The starting design is a 73-residue helical minibinder that lays its second and third helices against a largely β-stranded surface of its target, a cytoplasmic protein from Bacteroidia.

Target sequence: MNDLIPIKVECHSGYKADEYPTSFYWDKVRFDIKEIQDRWYQGDRNPDWPPANYFKVITTKNQHFLLKHDVKTDRWYLVVKGERLNLQV

Starting binder sequence: SDEEEAVEHFLFFKSMVKLLIKKGLITAEDIAEMMDEEIEIAKKMSPKGRKKYERLLNESINELMLLKHKANQ

Modelled complex:
């Protein structure tokens, strides 16, 4: 199960402010994005799921993150896979 | 069993980290500094070893970020 960690994202914009992410903050820690490996849109597959844009990014420190942008609320999240040790609880 | 013992140790470790975070003893800045230190260590490895180390480091960092988030809930 995926967890969402709220983050603040800075985007490069020409005409629209949220064109693509260039950096993000986790708490007070800044990460600069050097590459967007993949991006896709999740539309209305289910009325209970709001539409979102996803970005697979590589930071200048070669770290890999998945960012989720909720289009309606304009909020951003880190998408983190559930607990690493997947033994039954 | 060895599997059960490993799970017990991991759960204990996660509980200890969550407690330290809740007490304010581990900040996001501390985690970022540790990330920077580990990145420098990775640069000293062979190319094959470095690739594996960086992948495991990325997974560990994601786990720490998640633990910090959950500790604040």
């Amino acid at each position: 199960m995926n967890d969402l960690i709220p983050i603040k994202v800075e985007c490069h914009s020409g005409y629209k402010a949220d064109e693509y992410p260039t950096s993000f903050y986790w708490d007070k820690v800044r990460f600069d994005i050097k590459e967007i490996q993949d991006r896709w849109y999740q539309g209305d597959r289910n009325p209970d799921w709001p539409p979102a844009n996803y970005f697979k990014v590589i930071t200048t420190k070669n770290q890999h993150f998945l960012l989720k942008h909720d289009v309606k609320t304009d909020r951003w999240y880190l998408v983190v896979k559930g607990e690493r040790l997947n033994l039954q609880v | 069993s060895d599997e059960e013992e490993a799970v017990e140790h991991f759960l204990f470790f996660k509980s200890m980290v969550k407690l330290l975070i809740k007490k304010g003893l581990i900040t996001a800045e501390d985690i970022a500094e540790m990330m920077d230190e580990e990145i420098e260590i990775a640069k000293k490895m062979s190319p094959k070893g470095r690739k594996k180390y960086e992948r495991l480091l990325n997974e560990s960092i994601n786990e720490l970020m998640l633990l910090k988030h959950k500790a604040n809930q």

Binder residues Ile31, Met35 and Met65 cover an aromatic patch formed by the target's Trp26, Phe31 and Phe65. Nearby, binder Asp36 forms a salt bridge with target Lys61, and binder Asn58 hydrogen-bonds to the backbone of target His64. The first helix reaches the target through Phe10 and Lys14.

All structures and binding effects described here are computed predictions, not measurements. Each trial is compared with the reference, the best design up to that point.

## Trial 1: E29I

E29I, in helix 2, greatly reduces predicted binding. Glu29 only grazes target Lys28 and Val29, yet the isoleucine variant cannot be placed reliably on the target. Such slight contacts do not explain the loss.

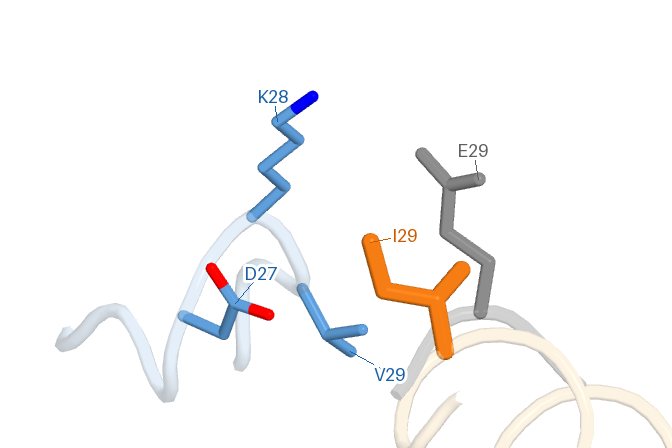
E29I laid onto the reference pose near target Asp27, Lys28 and Val29, with the old side chain gray, the new one orange and target residues blue. Throughout, dashed lines are the polar contacts of just the one model drawn; the text goes by what most predictions agree on, which may be fewer bonds.

## Trial 2: E3D

With E3D, predicted binding is essentially unchanged. This helix 1 position keeps its negative charge, and neither side chain makes lasting contact with the target.

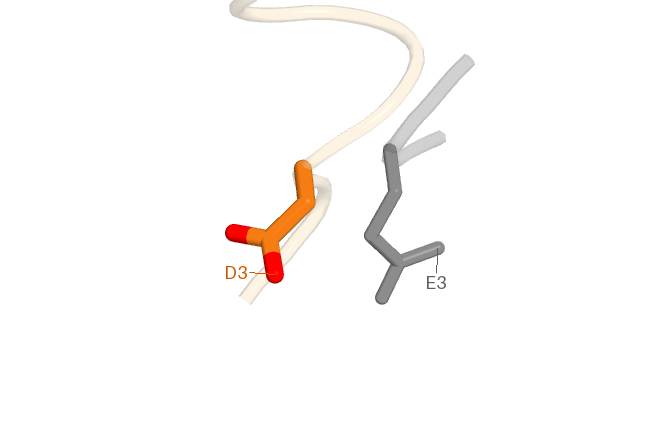
E3D, with no target residue close enough to draw.

## Trial 3: E3L and N58Q

Together, E3L and N58Q have a strongly negative predicted effect. No dependable bound arrangement emerges. Glu3 lies off the interface, whereas Asn58 in helix 3 bonds to the backbone of target His64. Lengthening that amide may spoil the fit, but the two changes cannot be separated here.

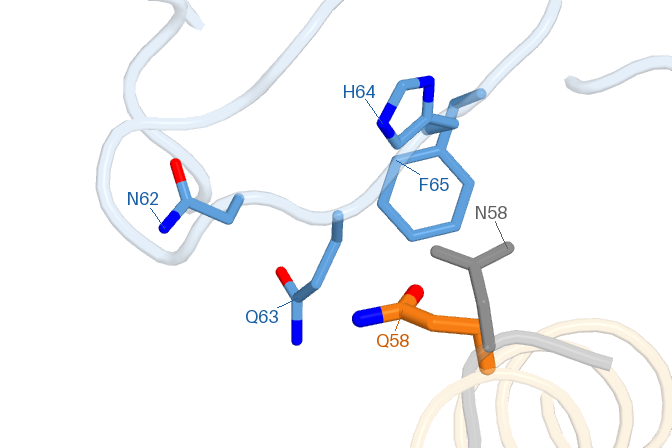
N58Q laid onto the reference pose near target Asn62, Gln63, His64 and Phe65.

## Trial 4: N62Q

N62Q makes the modelled interaction much stronger. The binder's Asn62, in helix 3, only brushes the target. Glutamine, one methylene longer, hydrogen-bonds to the backbone of target His64 and rests against Phe65. The extra reach probably lets the amide satisfy an exposed backbone group, outweighing the loss of binder Lys14's salt bridge to target Glu83. This variant becomes the reference.

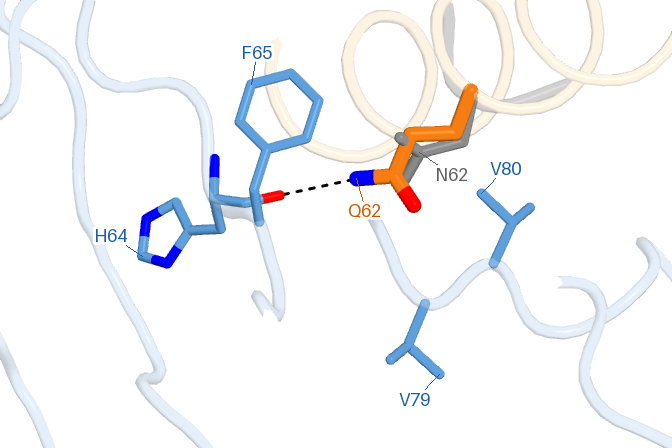
N62Q beside target His64, Phe65, Val79 and Val80.

## Trial 5: A32L

A32L underperforms in silico. Ala32 in helix 2 sits against target Val29, and leucine reaches Phe31 as well, but binder Ile39 loses touch with target Lys61. The larger side chain may prop the helix away from the surface.

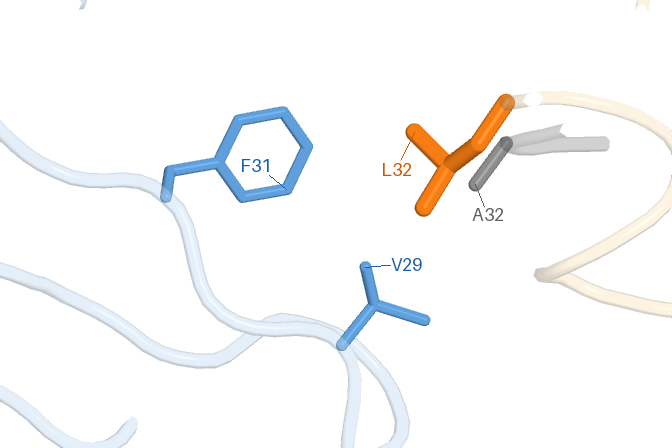
A32L beside target Val29 and Phe31.

## Trial 6: D36S

D36S is expected to reduce affinity sharply. Asp36 in helix 2 pairs with target Lys61, which the short, neutral serine hardly reaches. Other contacts rearrange, with binder Met65 leaving target Phe31 and the Lys14 salt bridge returning. The missing charge pair at position 36 is the likely cause.

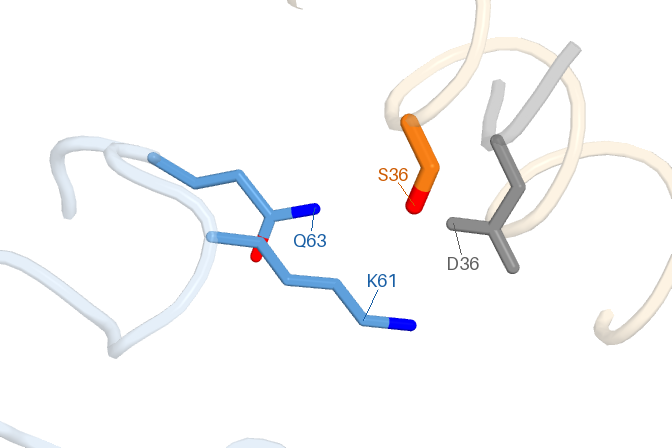
D36S beside target Lys61 and Gln63.

## Trial 7: Q62Y

The modelled interaction gets much weaker with Q62Y. Tyrosine keeps the contact with target Phe65, adds Val80 and hydrogen-bonds to the backbone of target Leu66, but gives up the bond to His64. That particular bond, or the slimmer shape of glutamine, appears to matter more than added surface.

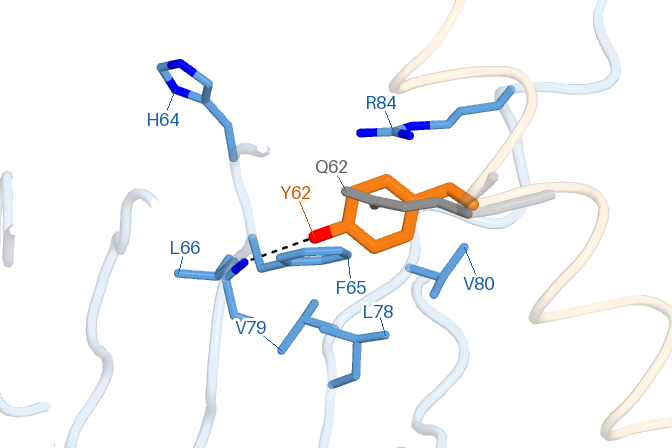
Q62Y among target residues including His64, Phe65, Leu66 and Val80.

## Trial 8: F10Y and M65L

The predicted effect of F10Y with M65L is negative. In helix 1, Tyr10 touches target Leu85, where Phe10 has no stable contact in the reference. In helix 3, Leu65 retains target Trp26 and Phe65 but loses Phe31 and Leu78. Long, flexible methionine plausibly fills this patch better than branched leucine, though neither change is tested alone.

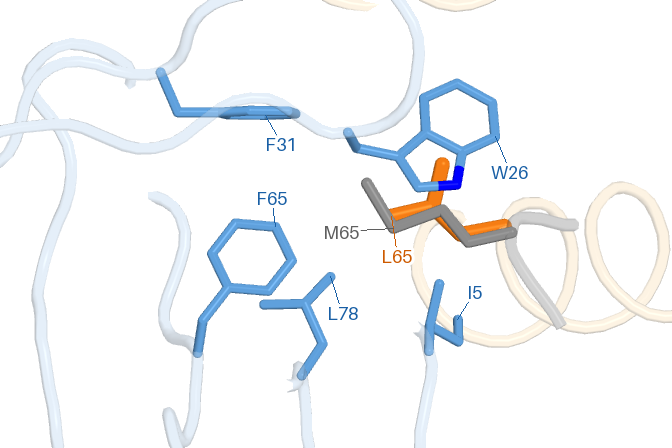
M65L among target Ile5, Trp26, Phe31, Phe65 and Leu78.

## Trial 9: V7T

V7T leaves predicted binding about where it was. Threonine resembles valine in shape, and neither engages the target consistently from this helix 1 position.

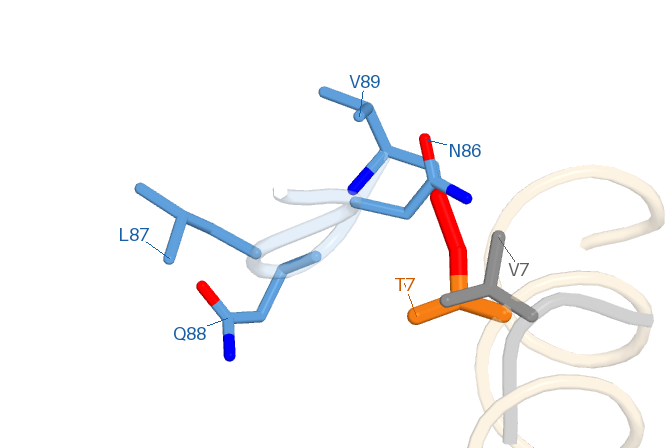
V7T near target Asn86, Leu87, Gln88 and Val89.

## Trial 10: H69W

H69W reduces predicted binding. Near the end of helix 3, tryptophan meets the same target residues as histidine, Ile5 and Pro6, so its bulk gains no new partner. Binder Glu63 also comes close to target Glu83, and repulsion between them may contribute.

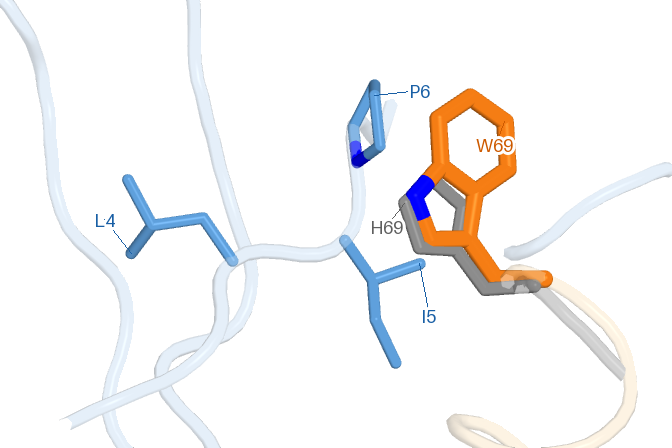
H69W beside target Leu4, Ile5 and Pro6.

## Trial 11: K14Y

K14Y performs about as well as the reference in silico. Lys14 in helix 1 now only skims target Asn86, while tyrosine lies against Leu85. Binder Asn58 and Glu63 also gain contacts with target Gln63 and Arg84, respectively. The additions bring no clear benefit, and the change is not kept.

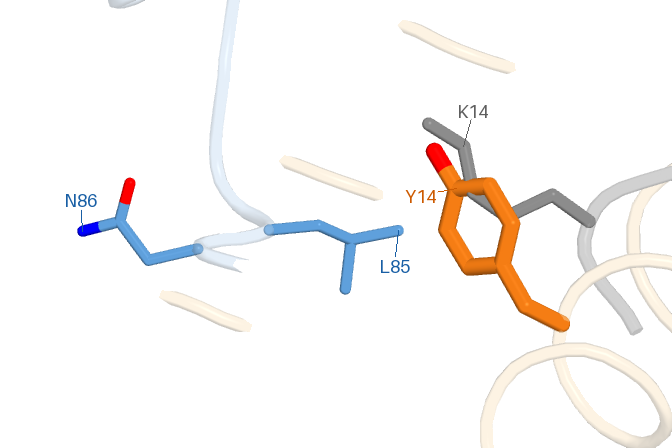
K14Y beside target Leu85 and Asn86.

## Trial 12: Q62Y and H69Y

Combining Q62Y and H69Y is expected to reduce affinity greatly. Tyr62 again trades the backbone bond to target His64 for one to Leu66, Tyr69 keeps histidine's partners, and the binder shifts on the target. Q62Y alone already causes a large predicted loss, so the role of H69Y is uncertain.

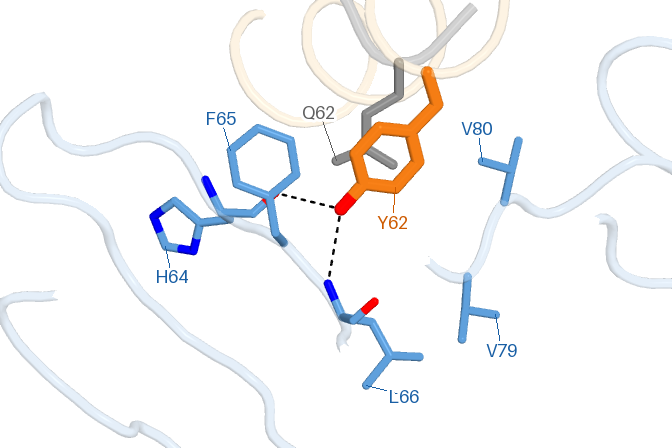
Q62Y beside target His64, Phe65, Leu66, Val79 and Val80.

## Trial 13: D36Q

With D36Q, the modelled interaction gets weaker. Glutamine hydrogen-bonds to target Lys61 but cannot form a salt bridge. The loss is smaller than with serine, suggesting that a neutral bond replaces part of what the charge supplies.

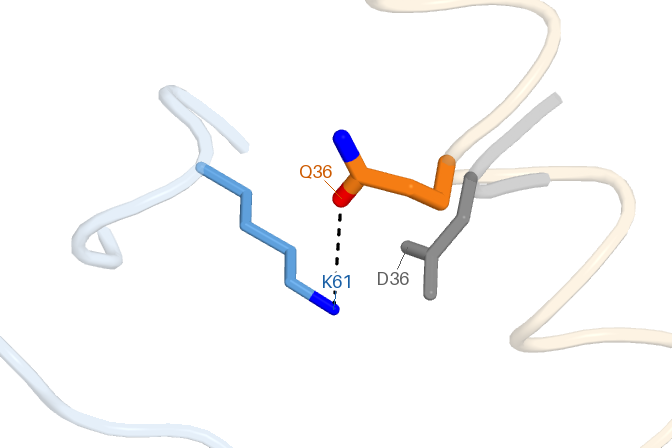
D36Q beside target Lys61.

## Trial 14: N58L

N58L underperforms by a wide margin in silico. Leucine is close to asparagine in size, but its side chain cannot hydrogen-bond, and it makes only glancing contact with target His64. Binder Met65 and Leu66 also lose target Phe31 and Val80, respectively, despite some gains elsewhere. The Asn58 backbone bond probably helps hold helix 3 in place.

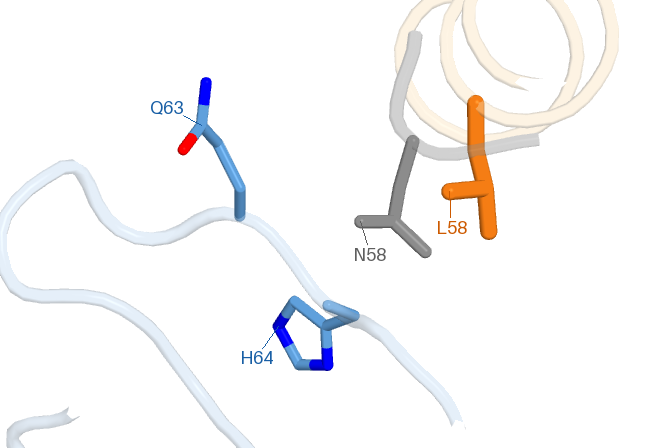
N58L beside target Gln63 and His64.

## Trial 15: D2P and I61L

Predicted binding is improved by D2P with I61L. Position 2 stays off the interface, at the start of helix 1, where proline is usually tolerated. In helix 3, Leu61 reaches target Phe31, whereas Ile61 has no regular partner, although binder His69 slips off target Pro6. The new hydrophobic contact is a plausible explanation, but neither change is isolated. Both enter the reference.

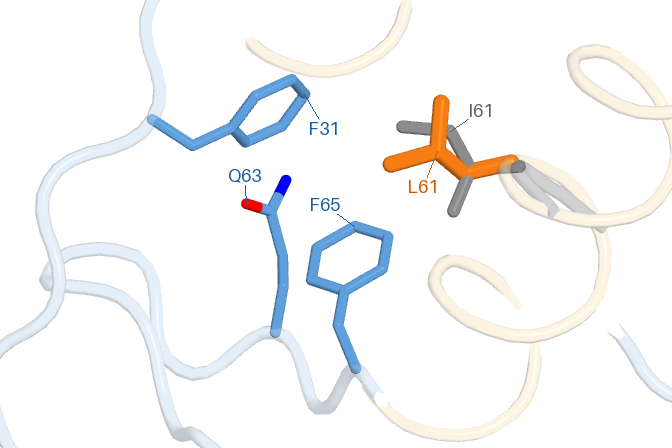
I61L beside target Phe31, Gln63 and Phe65.

## Trial 16: A28S

A28S is expected to enhance affinity. Serine preserves alanine's contacts from helix 2 to target Trp26 and Asp27 and adds a hydrogen bond to Asp27. Binder Leu66 gains target Ile5, and His69 regains Pro6. A hydroxyl seems to supply a polar partner without crowding the site, and the change is kept.

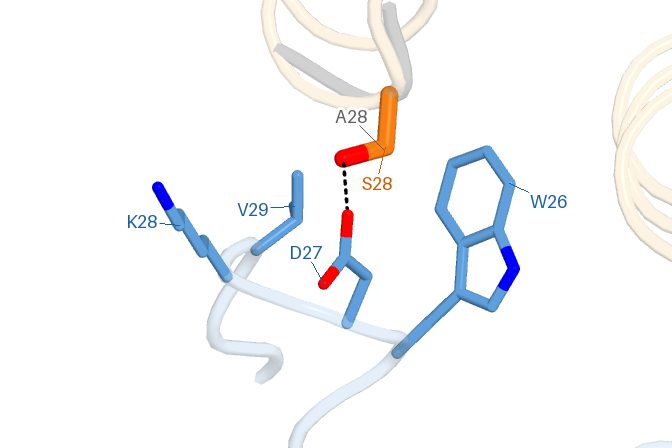
A28S beside target Trp26, Asp27, Lys28 and Val29.

## What the target favors

The best design carries D2P, A28S, I61L and N62Q. It far outperforms the starting design in silico, and its interface is predicted with confidence.

Final binder sequence: SPEEEAVEHFLFFKSMVKLLIKKGLITSEDIAEMMDEEIEIAKKMSPKGRKKYERLLNESLQELMLLKHKANQ

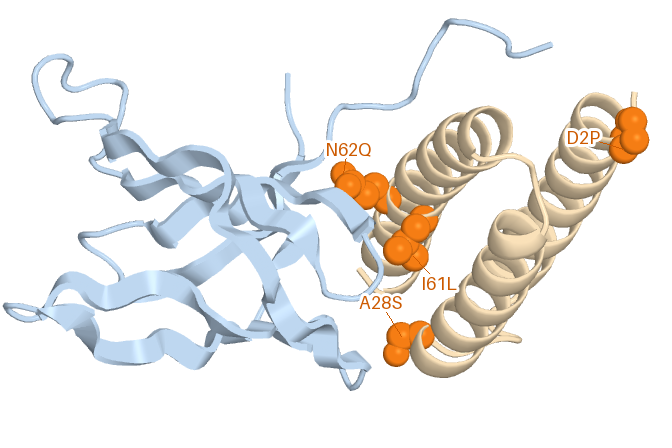
The final complex, with the target pale blue, the binder pale orange and side chains that differ from the start as orange spheres.

The predictions favor a hydrophobic center over the target's Trp26, Phe31 and Phe65, supplied by binder Ile31, Leu61 and Met65, although the evidence for the last two comes from paired changes. Beside it, they favor amides that reach the backbone of target His64: asparagine at binder position 58 and glutamine at 62. Helix 2 does best with aspartate at 36 facing target Lys61, serine at 28 facing Asp27, and a small side chain at 32. The helix 1 changes tested alone make little difference.

The predictions argue against neutralizing binder position 36, placing leucine at 58 or isoleucine at 29, and adding bulk at 32, 62 or 69. In these models, extra contact does not make up for displacing a well-placed polar bond.